The binder, an antibody Fv, covers a surface of a DUF424 domain-containing protein from the DPANN group. That surface is made up of one face of a helix, the end of another helix with the loop that follows it, and the C-terminal tail.

Target sequence: MELAIKIHSSYRNVVALADLDLVGKKFEQDKRQLDIRENFYQEKTITQEEAIQLLQQQADQDSTFNIVGPKAIETAKQAGVISEANTCTVDNIPFALKLA

Starting design: VH: EVQLQESGPSLVKPSQTLSLTCSVTGDPSRIKRLSWIRKFPGNKLEYMGYIDYDDSTYYHPSLKSRISITRDTSKNQYYLQLNSVTTEDTATYYCASMNGRVWGAGTTVTVSS VL: DIVLTQSPATLSVTPGDSVSLSCRASQSISTLLHWYQQKSHESPRLLIKYTNELLSGIPSRFSGSGSGTDFTLSINSVETEDFGMYFCQQLLNLPWTFGGGTKLEIK

A model of the two together, with the target as the first chain:
Amino acid sequence: MELAIKIHSSYRNVVALADLDLVGKKFEQDKRQLDIRENFYQEKTITQEEAIQLLQQQADQDSTFNIVGPKAIETAKQAGVISEANTCTVDNIPFALKLA
Amino acid sequence: EVQLQESGPSLVKPSQTLSLTCSVTGDPSRIKRLSWIRKFPGNKLEYMGYIDYDDSTYYHPSLKSRISITRDTSKNQYYLQLNSVTTEDTATYYCASMNGRVWGAGTTVTVSS
Amino acid sequence: DIVLTQSPATLSVTPGDSVSLSCRASQSISTLLHWYQQKSHESPRLLIKYTNELLSGIPSRFSGSGSGTDFTLSINSVETEDFGMYFCQQLLNLPWTFGGGTKLEIK
Repeated sequence: MELAIKIHSSYRNVVALADLDLVGKKFEQDKRQLDIRENFYQEKTITQEEAIQLLQQQADQDSTFNIVGPKAIETAKQAGVISEANTCTVDNIPFALKLA
Repeated sequence: EVQLQESGPSLVKPSQTLSLTCSVTGDPSRIKRLSWIRKFPGNKLEYMGYIDYDDSTYYHPSLKSRISITRDTSKNQYYLQLNSVTTEDTATYYCASMNGRVWGAGTTVTVSS
Repeated sequence: DIVLTQSPATLSVTPGDSVSLSCRASQSISTLLHWYQQKSHESPRLLIKYTNELLSGIPSRFSGSGSGTDFTLSINSVETEDFGMYFCQQLLNLPWTFGGGTKLEIK
């Protein structure tokens, strides 16, 4: 299973992870939206196992996380980077923001 | 720097609740996740669970019905509560942070009549 | 749960010997494995993260290698301060599990 990822380098990195098949799509519900833009979420694709390692390494460096889609969320939960309490939905699409 | 120290009873009777405190000194703002780990007689280690800075928690599935991890940021303390203990909960209990780089000294708890 | 099997259970050596400690996983864990040392009456000490990343302050005689299911902690020229227990831990899946340990003791 492959995911889209982009690491935005800064003082504190932002790791953007999304289900590959959701990139380029937009979802709306009750004045909220998820706009899954390629230029924010996709620099490359990775497998689920590669994502787990990368997420944990980034968490060890105090990175922040922007994670969108059911496969991406499951991967991040498996990695222990986020929990169910961190997840929300827009139009039944799960997402999580884990900030500093 | 961050330092951790566990405290609580050394002896608990079966069916009671084990309550432990992890006290933080140094710079507690550095803690993003506080974990509880225990070491059984015979050197078996078990990762029990954690609490994150946003109060989200994870609990080991075998403990999920009887474990609670909480904190009080005003006191720089984290708490482990384990209900309905049995002799199989006899262990040395540790708190740890900084992704395993900082551990408390550990506290040995015996569950016995 | 992912099971980690450490071997040998006990390794008796003389200071100056070089040794290798094995950790094998029940399924592939990529490189997501940490090594801890625990001496008598002390808390665990993280030595190596992610298979081969030595923590600051850990002597260079320690090294780690492996991937997938087969991992090794190597100690080149054991010193007397190195005797104690060594544990591996996998970080691929929660619950994060530990190996049963290898005791490194003086011959």

The prefixes H: and L: mark the binder's heavy and light chains, and residues without a prefix belong to the target. Numbering runs sequentially along each chain and follows no antibody scheme. All structures, and the effects of all substitutions, are computed rather than measured.

At the start, the light chain lies mainly along the helix running from Ile52 to Asp60, with CDR-L3 reaching Gln78 and Gly80. The heavy chain meets Asp60, Gly80, Asn86 and the tail from Lys98 to Ala100. Each round makes one substitution in the working design, the best so far, and is compared with it.

## Round 1: L:Tyr50 to Ile

After L:Tyr50 to Ile, the binder is predicted to hold the target more loosely than the working design does. The tyrosine, in CDR-L2, packs against Gln57 on the target helix. The isoleucine variant cannot be placed on the target with confidence, so its contacts are unknown. A short, branched side chain may be a poor replacement for a flat ring lying against a glutamine. The tyrosine stays.

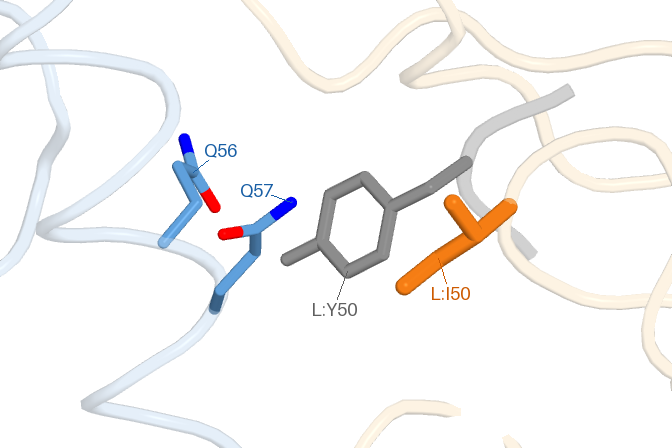
L:Tyr50 to Ile beside Gln56 and Gln57, with the old side chain in gray, the new one in orange and target residues in blue. Dashes in these pictures mark polar contacts in a single prediction; the text goes by what most predictions agree on, which may be fewer bonds.

## Round 2: H:Tyr53 to His

With H:Tyr53 to His, the binder is expected to bind the target more readily. In CDR-H2, the tyrosine packs against Lys98 and Ala100 and forms a hydrogen bond with the backbone of Leu99. Histidine keeps the packing on Ala100 and bonds to that residue's backbone instead.

New contacts also appear nearby: H:Lys32 rests against Asp62, H:Tyr50 bonds to the backbone of Gly80, and H:Ser56 bonds to Lys98. The smaller ring, still able to form hydrogen bonds, may let the heavy chain settle closer to the target. The histidine is carried forward.

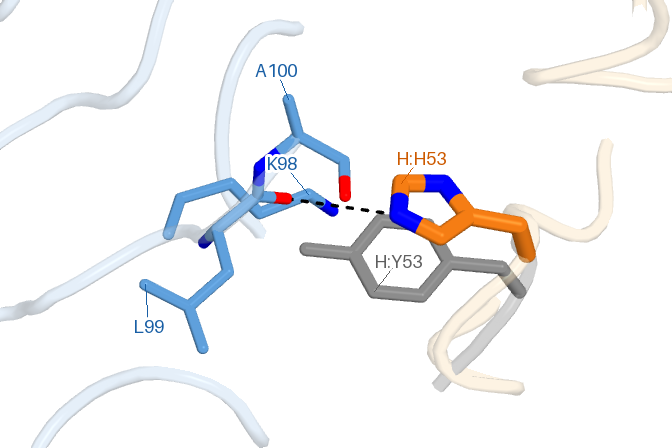
H:Tyr53 to His, shown with Lys98, Leu99 and Ala100.

## Round 3: H:Lys32 to Gly

Relative to the working design, H:Lys32 to Gly strongly disfavors complex formation in the prediction. This CDR-H1 lysine has mixed surroundings, lying against Asp62 but also close to the positive charge of Arg12. Glycine removes any repulsion, yet leaves no reliable binding pose. The contact with Asp62 may be worth more than the repulsion costs, or glycine may make the loop too flexible. The lysine is retained.

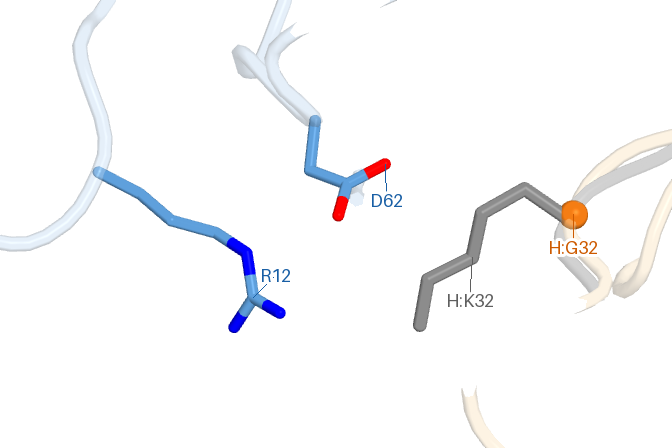
H:Lys32 to Gly near Arg12 and Asp62, with the variant laid onto the earlier design's pose.

## Round 4: L:Leu32 to Arg

Carrying L:Leu32 to Arg, the binder is predicted to bind far worse than the working design. The leucine, in CDR-L1, packs against Ile52 and Gln53, giving the helix a compact nonpolar partner. The arginine variant has no dependable placement on the target. A likely reason is that a long, charged side chain is costly to bury beside Ile52, although no new contacts are available to confirm this. The leucine remains.

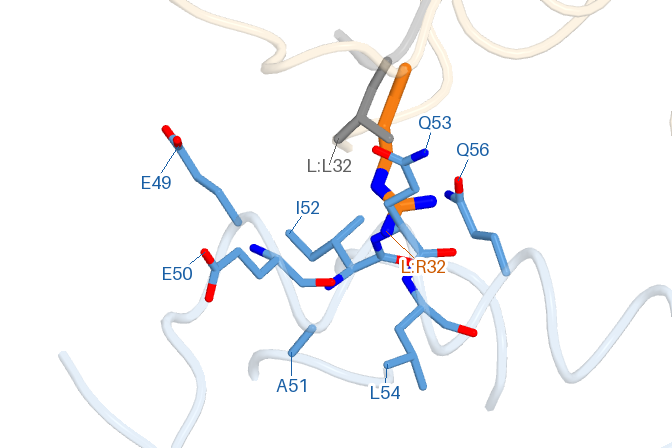
L:Leu32 to Arg against the stretch from Glu49 to Gln56, including Ile52 and Gln53, with the variant superimposed on the earlier design's pose.

## Round 5: L:Asn93 to Gln

The L:Asn93 to Gln variant is expected to show stronger binding than the working design. The CDR-L3 asparagine, hydrogen-bonded to Gln78 in the starting design, only grazes it by this stage. Glutamine carries the same amide on a side chain one carbon longer, and it packs against Gln78. Next door, L:Leu94 gains a backbone-to-backbone hydrogen bond with the same residue. The added reach plausibly helps seat the loop against the end of this helix. The glutamine joins the working design.

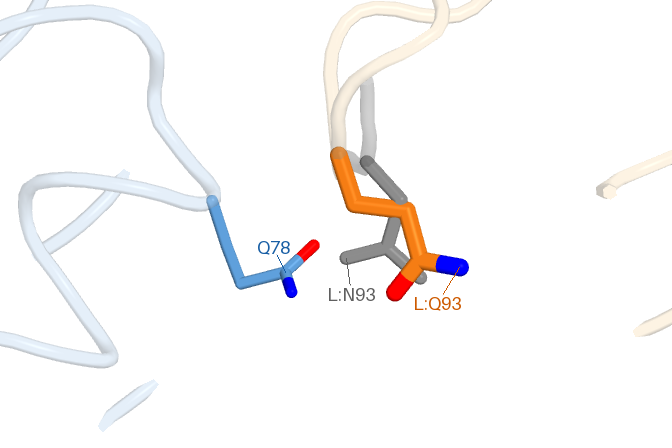
L:Asn93 to Gln, shown with Gln78.

## Round 6: L:Tyr50 to Leu

After L:Tyr50 to Leu, the modelled binder holds the target much more loosely than the working design does. The tyrosine now packs against Gln53 and Gln57 and forms a hydrogen bond with Gln56. Leucine keeps only a glancing contact with Gln57. Together with the isoleucine of round 1, this suggests that hydrophobic character alone is insufficient here: the row of glutamines seems to suit a broad ring with a polar tip. The substitution is dropped.

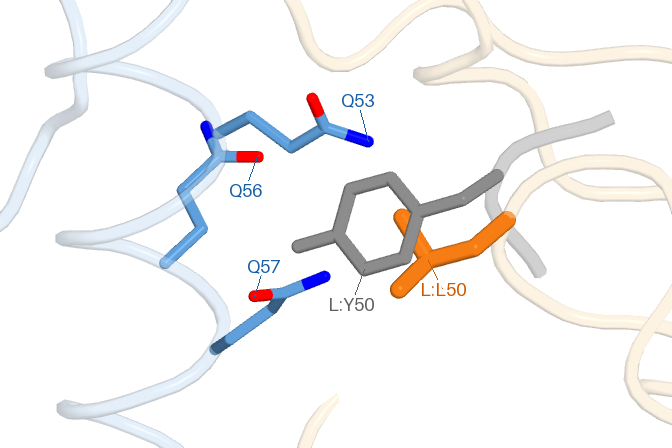
L:Tyr50 to Leu alongside Gln53, Gln56 and Gln57.

## Round 7: L:Trp96 to Phe

With L:Trp96 to Phe, the binder is predicted to bind the target less readily. The CDR-L3 tryptophan packs on Gly80, where the absence of a side chain lets a large ring approach the target backbone. Phenylalanine packs on Ala79 instead. In the heavy chain, H:Lys32 moves away from Asp62 and Arg12, and H:Ser56 loses its bond to Lys98. These distant changes suggest that the larger ring helps set the orientation of the whole Fv. The tryptophan is kept.

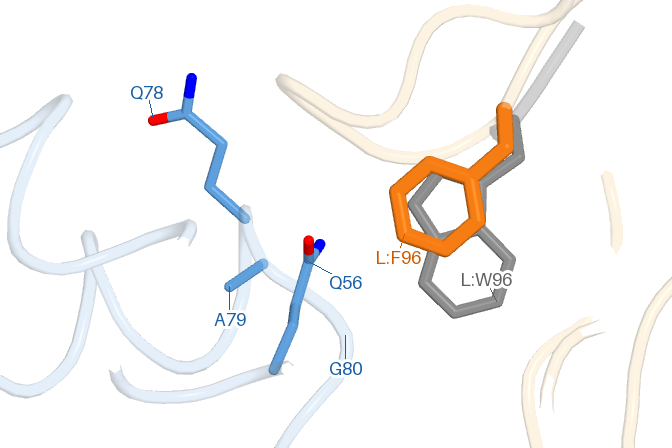
L:Trp96 to Phe among Gln56, Gln78, Ala79 and Gly80.

## Round 8: H:Lys32 to Gly

Tested again, now alongside L:Gln93, H:Lys32 to Gly is computed to disfavor complex formation by a wide margin. The lysine still lies against Asp62 and near Arg12, and the glycine variant once more has no well-defined position on the target. The agreement with round 3 supports keeping the lysine, but does not distinguish a lost side-chain contact from a loosened loop. The working design is unchanged.

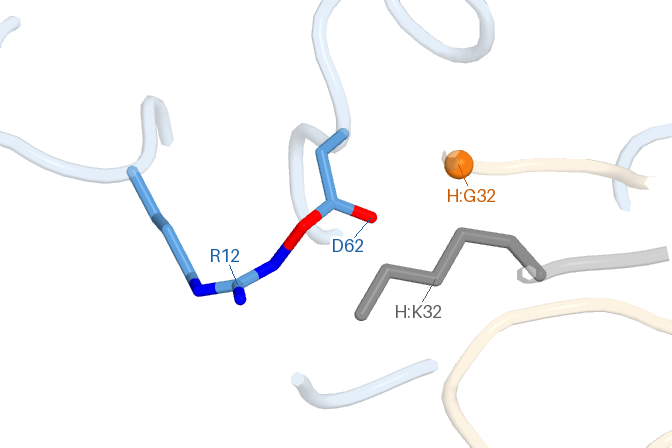
H:Lys32 to Gly, shown with Arg12 and Asp62.

## Round 9: H:Ser56 to His

Carrying H:Ser56 to His, the binder is expected to bind much worse than the working design. The CDR-H2 serine forms a hydrogen bond with Lys98. Histidine instead packs on Ala85 and bonds to Asn86, while H:Lys32 gains a salt bridge with Asp62.

The light chain, however, loses ground. L:Gln93 no longer packs on Gln78, and L:Leu94 gives up its backbone bond to Gln78 and its packing on Gly80. The bulkier side chain may tilt the Fv, gaining local contacts at the expense of CDR-L3. The serine stays.

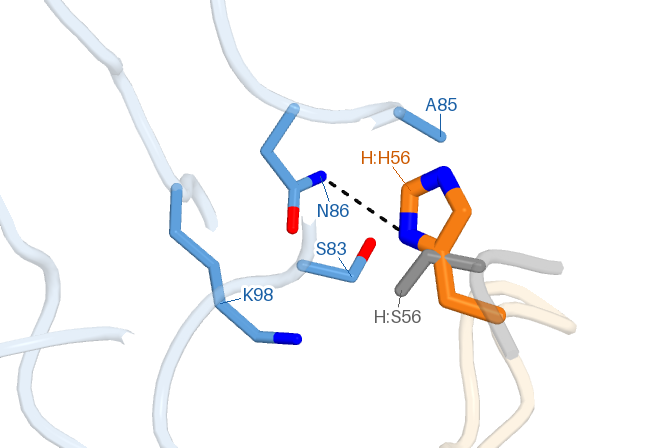
H:Ser56 to His near Ser83, Ala85, Asn86 and Lys98.

## Round 10: H:Asn99 to Ser

The H:Asn99 to Ser variant is predicted to show stronger binding than the working design. In CDR-H3, the asparagine forms a hydrogen bond with Asp60, which the shorter serine only brushes. H:Arg101 and the framework residue L:Lys49 lose their salt bridges to Asp60, and H:Ser56 loses its bond to Lys98. The gain is that H:Tyr50 now packs on Gly80.

These contacts do not readily explain the result. A smaller residue may allow a closer fit around Gly80, but that is tentative. The serine is carried forward.

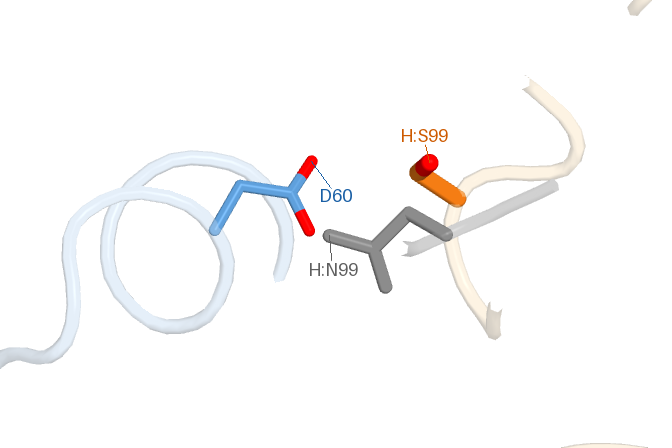
H:Asn99 to Ser, shown with Asp60.

## Round 11: L:Glu53 to Gln

After L:Glu53 to Gln, the binder is expected to hold the target about as tightly as the working design does. Both side chains at this CDR-L2 position make only marginal contact with the target's Gln53 and Gln57. The substitution removes a charge while preserving shape, which probably matters little beside neutral residues at the rim of the interface. The glutamate is left in place.

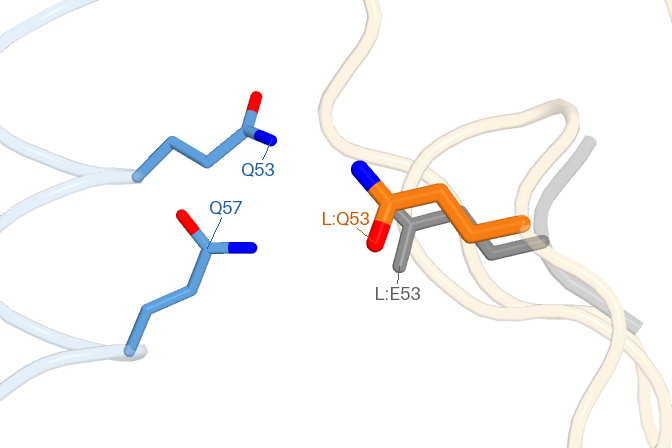
L:Glu53 to Gln next to the target's Gln53 and Gln57.

## Round 12: H:Asp52 to Thr

With H:Asp52 to Thr, the modelled binder binds the target less readily. The CDR-H2 aspartate forms a salt bridge with Lys98, which threonine reduces to a hydrogen bond. Neighboring H:His53 loses its packing on Ala100 and the backbone bond it makes to Leu99 in the working design.

Elsewhere, H:Arg33 gains packing on Ala59, H:Ser56 bonds to Asn86, the L:Leu94 backbone adds a bond to Gln78, and H:Lys32 moves away from Arg12. These changes apparently do not compensate, suggesting that the charge pair anchors CDR-H2 to the tail. The aspartate is retained.

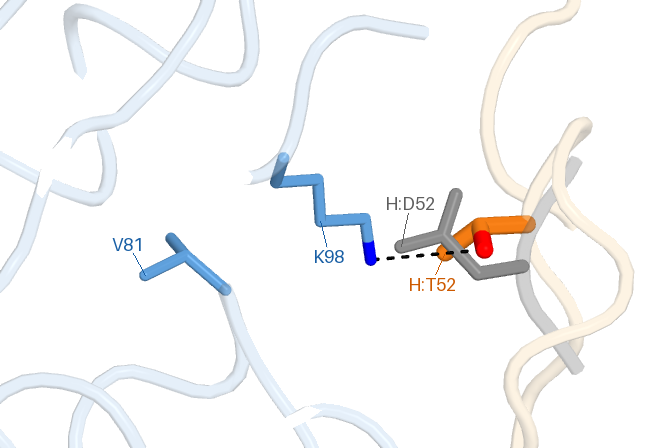
H:Asp52 to Thr, shown with Val81 and Lys98.

## Round 13: H:Thr57 to Ser

Relative to the working design, H:Thr57 to Ser leaves predicted complex formation essentially unaffected. Threonine and serine at this CDR-H2 position each come only into faint contact with Ser83. The substitution keeps the hydroxyl and removes a methyl group that seems to contribute little to the interface. The threonine remains.

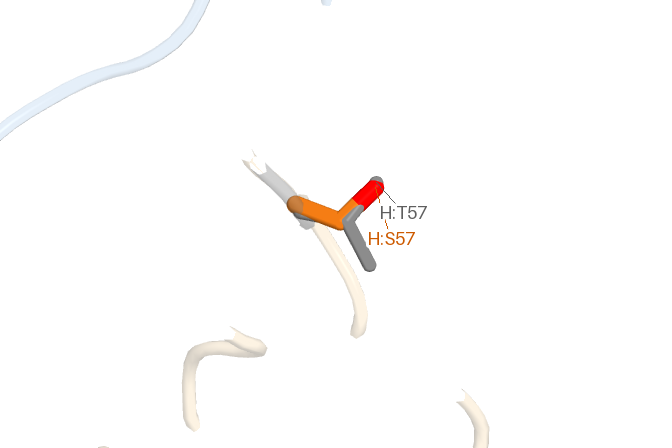
H:Thr57 to Ser, with no target residue close enough to be drawn.

## Round 14: L:Tyr50 to Ile

Carrying L:Tyr50 to Ile, the substitution of round 1 in a newer background, the binder is predicted to bind far worse than the working design. This time the contacts can be compared. Isoleucine merely skims Gln53 and Gln57, where tyrosine packs against them, and its side chain cannot form the hydrogen bond to Gln56. The aliphatic replacements lack both the ring and the hydroxyl, so the share of each remains unresolved. The tyrosine is kept.

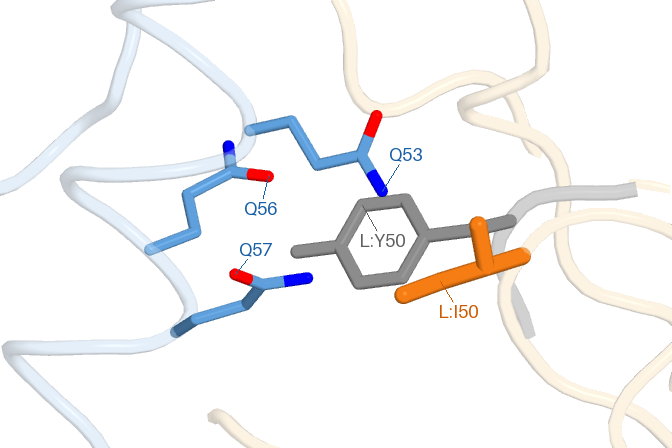
L:Tyr50 to Ile beside Gln53, Gln56 and Gln57.

## Round 15: H:Arg33 to Gly

The H:Arg33 to Gly variant is expected to show weaker binding than the working design. This CDR-H1 arginine links separate parts of the target, forming a salt bridge with Asp60 and a hydrogen bond with the backbone of Gly80. Glycine makes no persistent contact, and H:His53 loses its packing on Ala100. H:Arg101 takes up a salt bridge with Asp60, but pairing that charge apparently does not replace the link across to Gly80. The arginine stays.

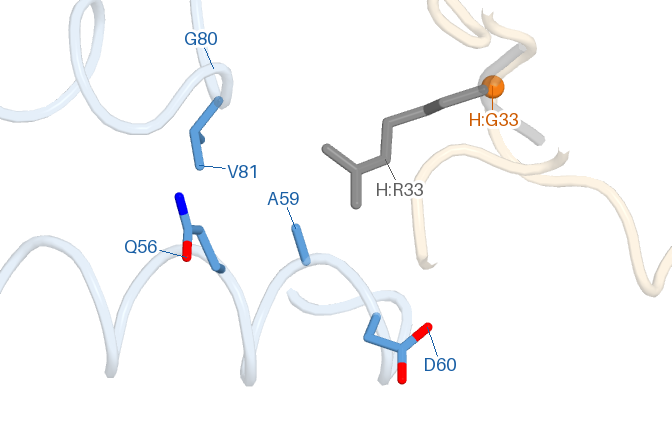
H:Arg33 to Gly among Gln56, Ala59, Asp60, Gly80 and Val81.

## Round 16: H:Arg33 to Leu

After H:Arg33 to Leu, the binder is predicted to hold the target far more loosely than the working design does. Leucine offers none of the arginine's polar bonds and scarcely reaches Gly80. As with glycine, H:Arg101 pairs with Asp60 and H:His53 comes away from Ala100. Here L:Leu94 also loses its backbone bond to Gln78.

Both variants point to a need for arginine's reach and polar end. Leucine may cost more because it puts nonpolar bulk in a polar site and disturbs CDR-L3. The substitution is not adopted.

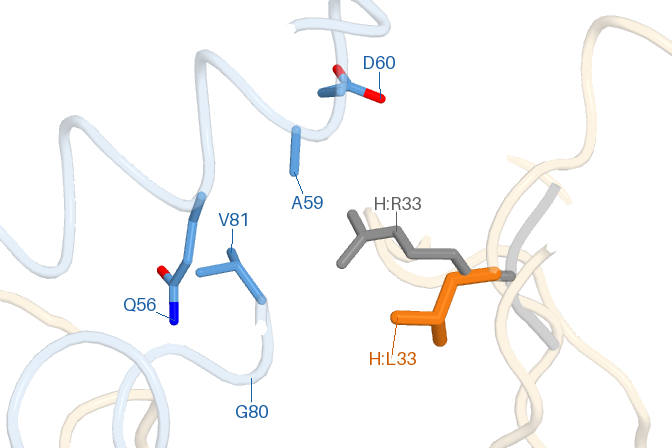
H:Arg33 to Leu, shown with Gln56, Ala59, Asp60, Gly80 and Val81.

## The resulting design

The best design overall is the one reached in round 10, combining H:Tyr53 to His, L:Asn93 to Gln and H:Asn99 to Ser. It is predicted to bind far better than the starting design, and its interface is modelled with confidence.

Final design: VH: EVQLQESGPSLVKPSQTLSLTCSVTGDPSRIKRLSWIRKFPGNKLEYMGYIDHDDSTYYHPSLKSRISITRDTSKNQYYLQLNSVTTEDTATYYCASMSGRVWGAGTTVTVSS VL: DIVLTQSPATLSVTPGDSVSLSCRASQSISTLLHWYQQKSHESPRLLIKYTNELLSGIPSRFSGSGSGTDFTLSINSVETEDFGMYFCQQLLQLPWTFGGGTKLEIK

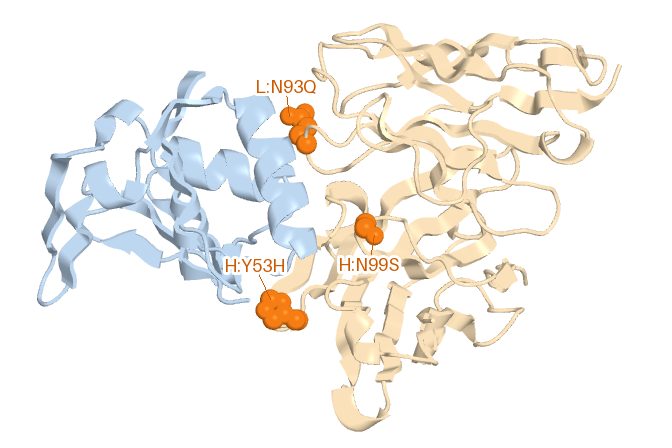
The whole final complex, with the target in pale blue, the binder in pale orange and the side chains that differ from the start as orange spheres.

## What the predictions favor on this surface

Along the target helix, the predictions favor a compact nonpolar side chain against Ile52 and Gln53, as L:Leu32 provides, and a hydroxyl-bearing aromatic ring across Gln53, Gln56 and Gln57, as L:Tyr50 provides. Arginine at the former position and aliphatic residues at the latter are best avoided.

Around Gly80, they favor the large ring of L:Trp96 over phenylalanine, with H:Tyr50 and H:Met98 also packing there. H:Arg33 supplies the long, positive side chain that connects this backbone to Asp60. Gln78 is better served by the reach of L:Gln93 than by asparagine, with a backbone bond from L:Leu94 alongside.

At the tail, the preferred arrangement is a negative charge from H:Asp52 facing Lys98 and the small polar ring of H:His53 beside Leu99 and Ala100. H:Ser56 and H:Ser99 are favored over the larger residues compared with them, while H:Lys32 should not be reduced to glycine despite nearby Arg12. The peripheral L:Glu53 and H:Thr57 tolerate conservative changes. Across this surface, added polar contacts do not guarantee better predicted binding, and the designs that fare best keep the helix, the Gln78 to Gly80 segment and the tail engaged together.